Reshaping a minibinder against a DUF982 domain-containing protein

A tryptophan stands out on the helical face of this DUF982 domain-containing protein, offering a broad ring amid polar, charged and aliphatic side chains.

The target sequence: MDDKRFPSPLELRLTEAHTRRVATVWEAIECLQTQWPISTLPAYRAAMRACRDALDGLRPVSEARRAFRTAAREAGLLGAKAGPPARPVSQDINPRRTGAPATQSRSA

The starting minibinder, 84 residues long: LRMSRYFRKDFRKLMKEDPKAGREVRRILRELRKAKTSKEKRRVLRKLAKTIEKASEKSKVFKSEKERRRFLYMLEIDQDDYLN

Folding the sequences together gives this model.
Amino acid sequence: MDDKRFPSPLELRLTEAHTRRVATVWEAIECLQTQWPISTLPAYRAAMRACRDALDGLRPVSEARRAFRTAAREAGLLGAKAGPPARPVSQDINPRRTGAPATQSRSA
Amino acid sequence: LRMSRYFRKDFRKLMKEDPKAGREVRRILRELRKAKTSKEKRRVLRKLAKTIEKASEKSKVFKSEKERRRFLYMLEIDQDDYLN
């Protein structure tokens, strides 16, 4: 159906050697569904809802991008010096296996 | 259960294409209204998701596997919002 482009792309560091550029709301939803190490954190749910609402036209896309960036920071995905939160703990990673073995981290 | 506008467009087409699935979905949604515990609601929502997924697998509404998967992701988001 239709997608909505972020005002500017956001770059996620999925592993130390692997990054992904996220430029649209659907790309963000895909990342949230497939790349998040801990999906019970509060910013994760807020990002999912904001992205859904943006696709519905009920929330500005810029707000969805901000919510997504906050979730990425909370999960430790914003680059080499990204937040303290998720990096030391990847509950089911070992790592970074959620990024590596899956087929993803592809735009569209 | 709130269904997003994005999801509802394809959902309506799917139900029109498959009236049997449409009747089953309507029955499941009535069952959801009667569910009282979180455990019951989760069980009913799993049944709903499975019914919609099955209908989507044989549907011609979606132009690609990617579009079908996106449709199902929106349902998951809506269900998670309903439960939490």

Structures and outcomes alike are computed rather than measured, with the effect of each replacement inferred from a predicted complex. Initially, the target's Trp26 meets Tyr6 from the binder's first helix and Arg70, Tyr73 and Met74 from its fourth. Further along, binder Ile77 lies against target Ile29, Met48 and Arg52, while Asp78, Asp80 and Asp81 pair with target arginines. Each trial modifies the best design so far, the parent sequence.

Relative to the parent sequence, Y6R/N84S is predicted to make a poorer binder. Tyr6 packs against and hydrogen-bonds to target Trp26, with a backbone hydrogen bond to Asp56; arginine keeps only the packing on target Met1. At the binder's tail, Ser84 gives up target Arg45 and just grazes Arg49. Losing the aromatic contact is a plausible cost.

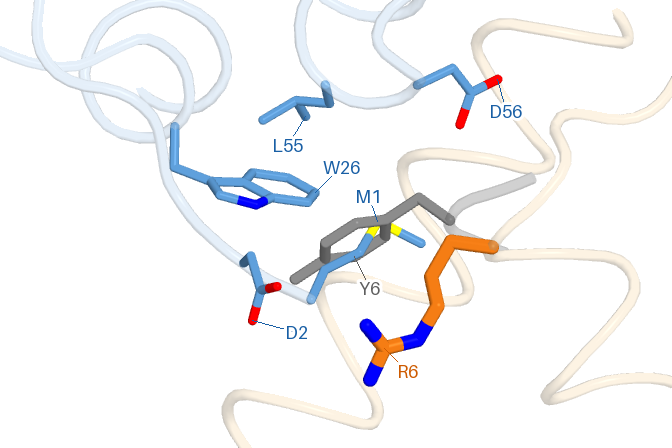
Y6R near target Met1, Trp26 and Asp56, with the old side chain gray, the new one orange and target residues blue. Here and below, any dashes link polar atoms that lie close in one sampled model; the text goes by what most predictions agree on, which may be fewer bonds.

The model suggests that R70L/Y73S greatly hinders recognition. Both original side chains rest on target Trp26, and Tyr73 also covers Gln33. The variant cannot be placed reliably, perhaps because shorter side chains leave this surface uncovered.

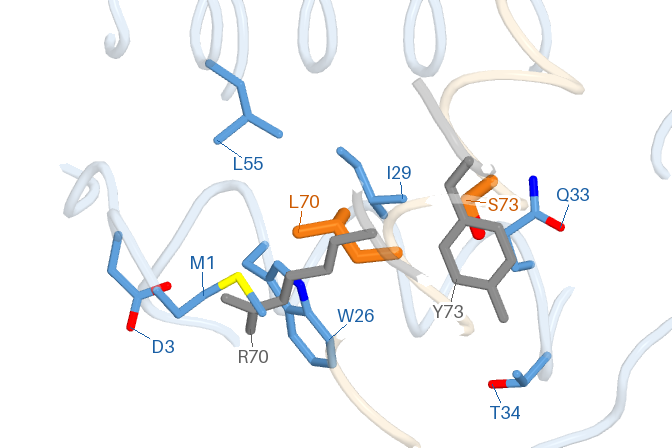
R70L/Y73S beside target Trp26, Ile29 and Gln33.

With D10Q/E76Q, predicted binding improves. Position 10, in the first helix, makes no lasting target contact, and position 76, in the fourth, only brushes target Gln33 before and after. Two negative charges disappear, but the contacts do not explain the gain. Both replacements carry forward.

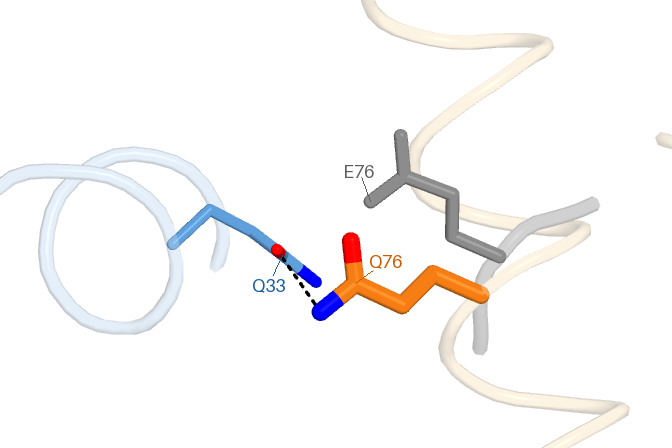
E76Q beside target Gln33.

F11L/D78L yields a better predicted binder, and both replacements are kept. Position 11 stays off the interface, while Leu78 surrenders the aspartate's salt bridge to target Arg52, which Met74 also leaves. Elsewhere, binder Gln76 settles against target Gln33 and binder Arg2 pairs with target Asp53. The benefit may be indirect, but the Asp78 bridge appears dispensable.

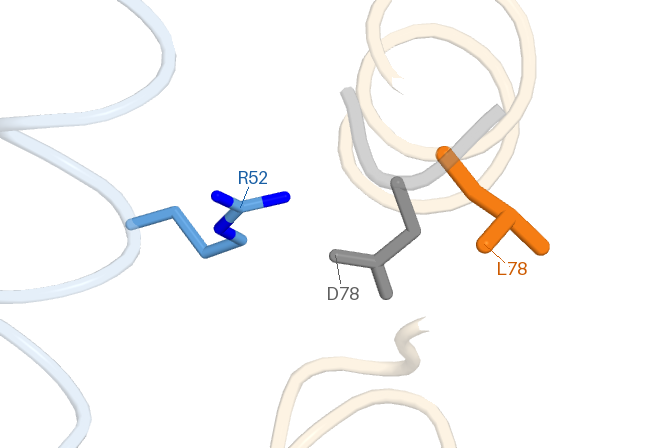
D78L beside target Arg52.

In the model, R70E/Y73W severely impairs recognition, leaving no dependable pose. The parent's Arg70 lies on target Trp26, and Tyr73 now spans target Ile29, Glu30, Gln33 and Thr34. Glutamate could be repelled by Glu30, and tryptophan may be too bulky.

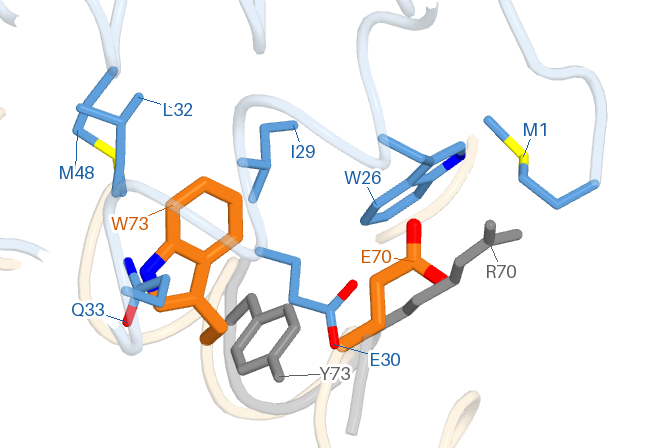
R70E/Y73W laid onto the parent's pose, near target Trp26, Glu30 and Gln33.

Computed binding worsens with S4T/Y73F. Thr4, in the binder's opening loop, still packs on target Arg52, and Phe73 covers the same residues as tyrosine. Binder Arg70 gains a salt bridge to target Glu30, while Arg2 loses its bridge to target Asp53. These exchanges offer no clear explanation.

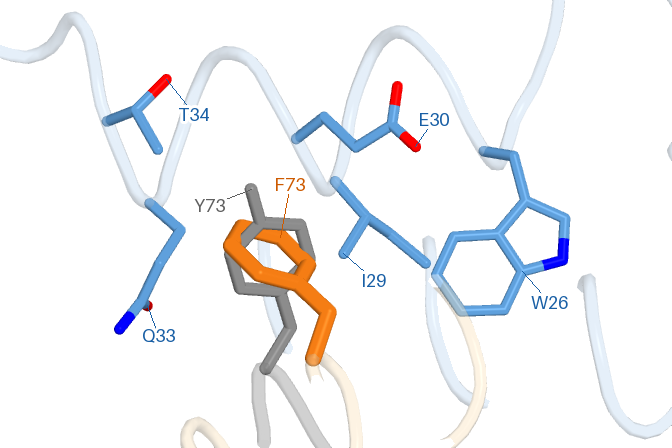
Y73F among target Ile29, Glu30, Gln33 and Thr34.

S4D/D81N is expected to make a far poorer binder, with no trustworthy placement. Ser4 lies against target Arg52, and Asp81, late in the fourth helix, bridges Arg49 and Arg52. Asparagine preserves the shape but removes the charge, a likely cost that an aspartate at position 4 apparently cannot offset.

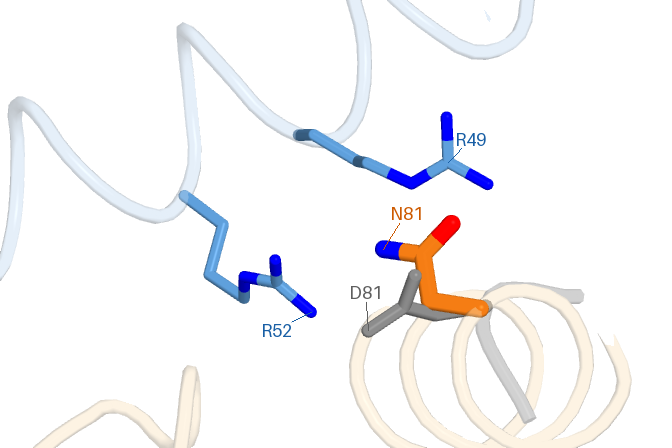
D81N laid onto the parent's pose, near target Arg49 and Arg52.

The prediction for Y73R/N84Q is much weaker recognition. Tyr73's packing around target Glu30 and Asn84's against target Arg45 give way to an uncertain pose. Arginine might seem a natural partner for Glu30, but position 73 may need nonpolar packing more than charge.

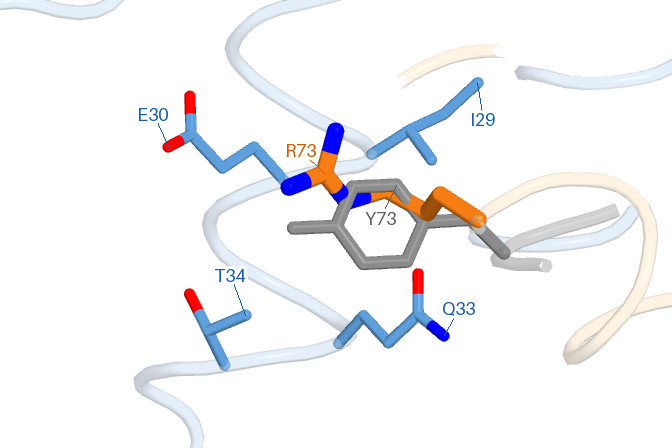
Y73R near target Ile29, Glu30, Gln33 and Thr34.

With R70H/M74F, modelled binding deteriorates sharply and the pose is unresolved. Both replacements put rigid rings where flexible chains lie against target Trp26. Arginine and methionine can mould themselves to an indole, which these rings may be unable to do here.

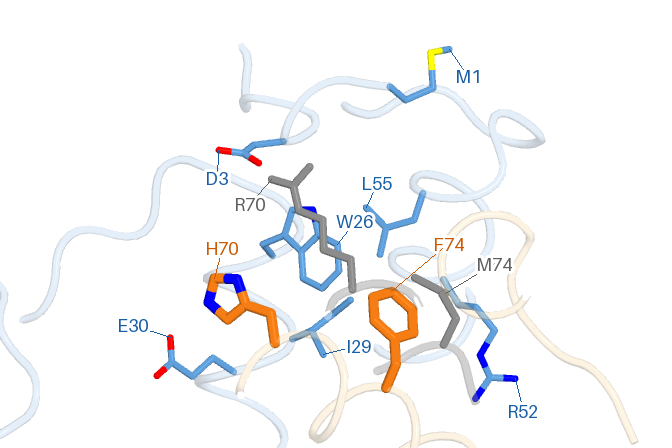
R70H/M74F around target Trp26, Glu30 and Arg52.

Y73L/I77V makes a better binder in the prediction and becomes the parent sequence. Leu73 keeps target Glu30 and Gln33 but releases Ile29 and Thr34; Val77 keeps target Met48 and trades Arg52 for Gln33. Binder Asp80 gains a hydrogen bond to target Gln33, and Tyr6 a backbone one to Asp56, while Ser4 leaves Arg52. Smaller hydrophobic side chains may let the helix seat more comfortably.

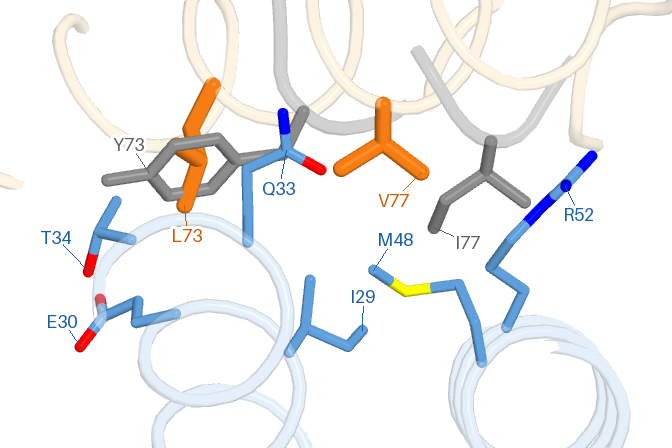
Y73L/I77V against target Glu30, Gln33, Met48 and Arg52.

The model has S4I/L73I hindering recognition considerably. Ile4 loses serine's faint touch on target Asp56, while Ile73 adds target Trp26 and Thr34 to leucine's contacts. The binder shifts, however, pulling its Tyr6 off Trp26 and its Arg5 off Asp56. The extra local packing seems poor compensation.

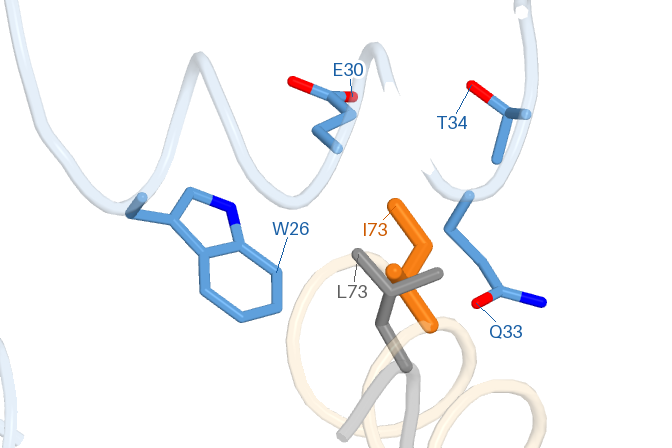
L73I beside target Trp26, Glu30, Gln33 and Thr34.

Predicted binding falls steeply with S4P/L73A, and no convincing pose emerges. Alanine probably cannot fill leucine's place against target Glu30 and Gln33, while proline constrains the binder loop beside target Asp56.

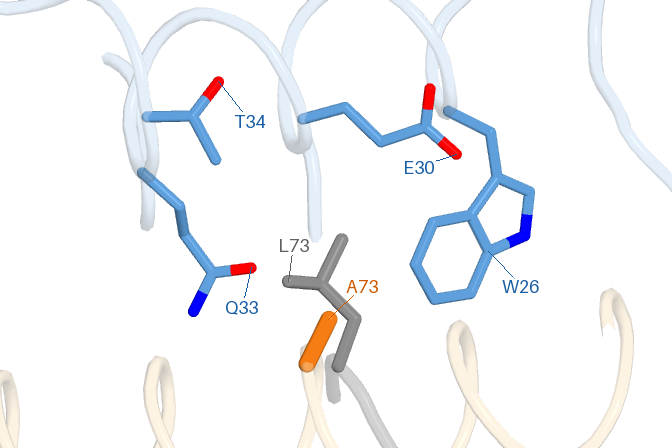
L73A near target Glu30 and Gln33.

Compared with the parent sequence, S4Y/R70M gives a much poorer predicted binder. Tyr4 finds no stable partner. Met70 retains target Trp26 and reaches Asp3, but cannot make the salt bridge that Arg70 now forms with Glu30. Again the pose moves, and binder Arg5 and Tyr6 lose their respective holds on target Asp56 and Trp26.

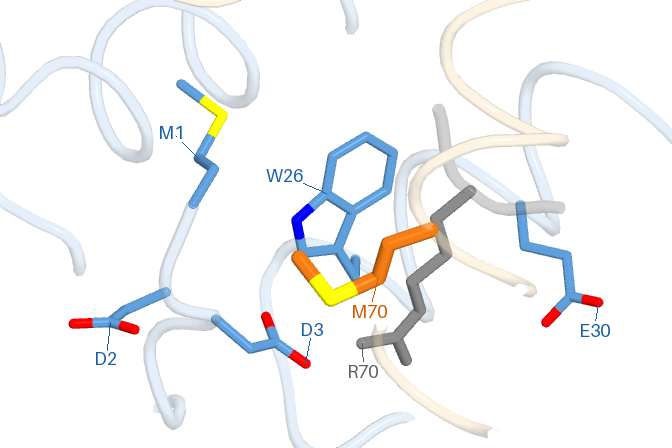
R70M near target Asp3, Trp26 and Glu30.

The model suggests that R70K/D81L strongly hinders recognition. Lys70 stays on target Trp26 but pairs with Asp3 instead of Glu30. Leu81 exchanges the salt bridge to target Arg52 for packing on Arg45, Met48, Arg49 and Arg52. Broader contact apparently does not replace the original charge pairs, though either replacement could be responsible.

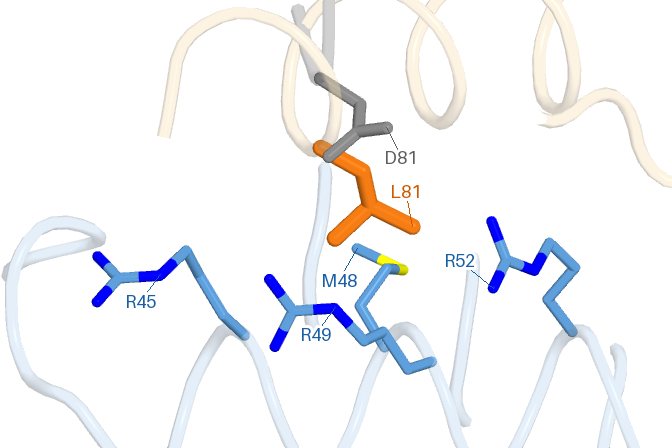
D81L among target Arg45, Met48, Arg49 and Arg52.

With L73Q/D80H, computed binding is far worse, and the binder's position is uncertain. Both original residues engage target Gln33, Leu73 by packing and Asp80 by a hydrogen bond. Glutamine may be too polar for the former role, and histidine the wrong shape for the latter.

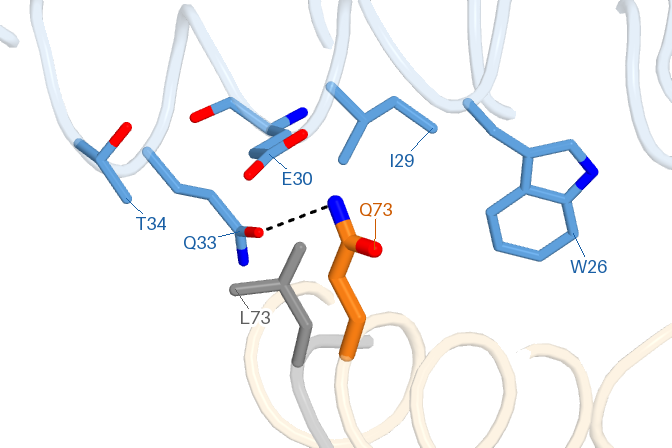
L73Q near target Glu30, Gln33 and Thr34.

L73R/D80L is predicted to make a much poorer binder, also without a reliable pose. Leucine's side chain cannot reproduce Asp80's hydrogen bond to target Gln33, and arginine again puts a charge at a position that seems to prefer hydrocarbon.

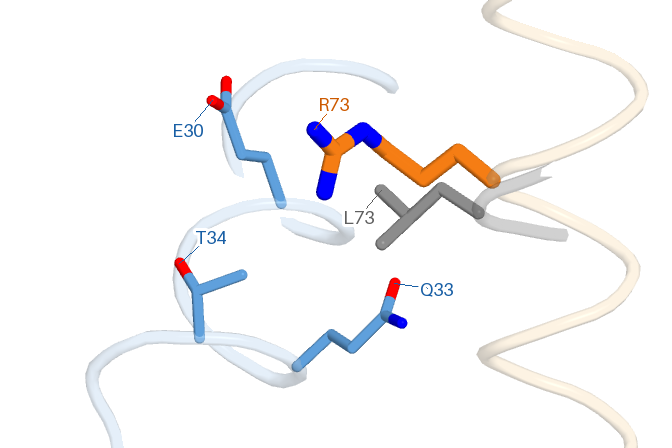
L73R near target Glu30, Gln33 and Thr34.

In the model, Q76E/V77I leaves recognition about the same, so the parent sequence stays. Glu76 preserves the hydrogen bond to target Gln33 with less packing, and Ile77 adds target Arg52 to valine's contacts. Since both are reversions, Leu73 may account for the earlier Y73L/I77V gain, unless these two changes cancel.

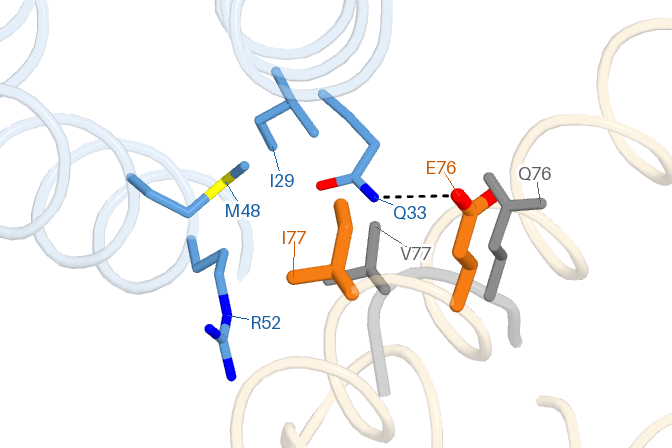
Q76E/V77I beside target Gln33, Met48 and Arg52.

Expected binding drops heavily with L73A/V77T, and the complex is poorly defined. Alanine removes most of the side chain resting on target Glu30 and Gln33, while threonine introduces a hydroxyl where valine meets target Met48. Both plausibly erode the hydrophobic contact.

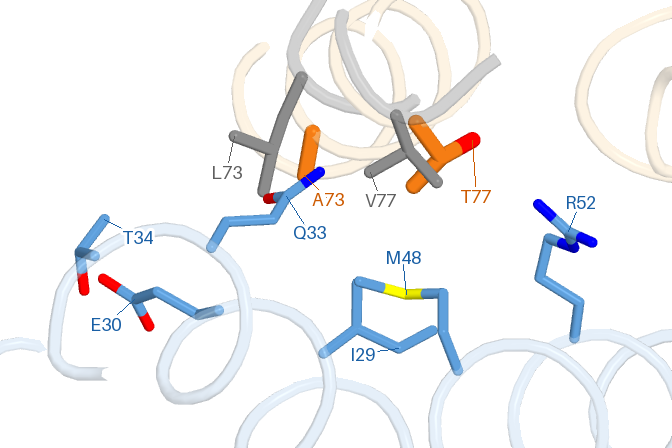
L73A/V77T near target Glu30, Gln33 and Met48.

R70I/Q76N makes a far poorer binder by prediction, with no credible pose. Isoleucine lacks arginine's reach across target Trp26 and its charge for Glu30, and asparagine may be too short to maintain Gln76's hydrogen bond to target Gln33.

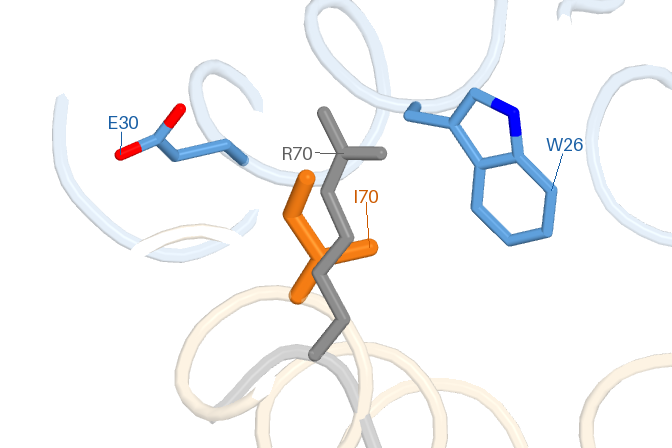
R70I beside target Trp26 and Glu30.

The best design overall carries D10Q/F11L/Y73L/E76Q/I77V/D78L. It is predicted to bind far better than the start, with a confidently modelled interface.

Its sequence: LRMSRYFRKQLRKLMKEDPKAGREVRRILRELRKAKTSKEKRRVLRKLAKTIEKASEKSKVFKSEKERRRFLLMLQVLQDDYLN

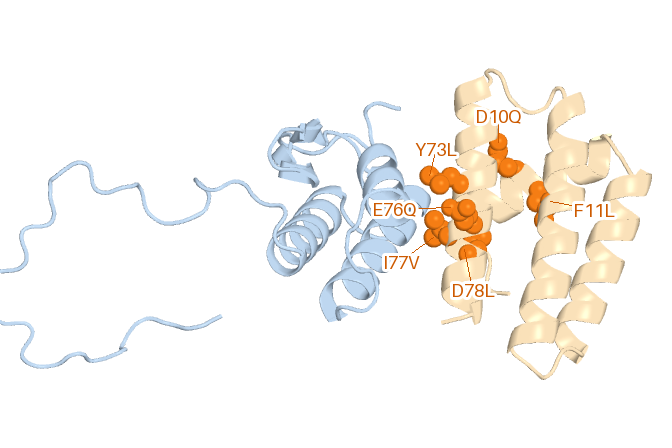
The final complex, with the target pale blue, the binder pale orange and side chains that differ from the start as orange spheres.

Because replacements came in pairs, individual preferences remain inferences. The predictions favor surrounding target Trp26 with an aromatic Tyr6, a flexible Met74 and Arg70, which also pairs with target Glu30; every variant lacking that arginine fares far worse. The backbone at binder positions 5 and 6 holds target Asp56, with serine the preferred residue nearby at 4.

Around target Gln33 and Met48, they favor leucine at binder position 73, valine or isoleucine at 77, and hydrogen bonding from glutamine or glutamate at 76 and aspartate at 80. Asp81 should keep its charge for target Arg52, whereas position 78 needs none. They argue against tiny, polar, charged or oversized side chains at 73, and against extra packing that costs the first helix its grip or displaces the charge pairs at 70 and 81.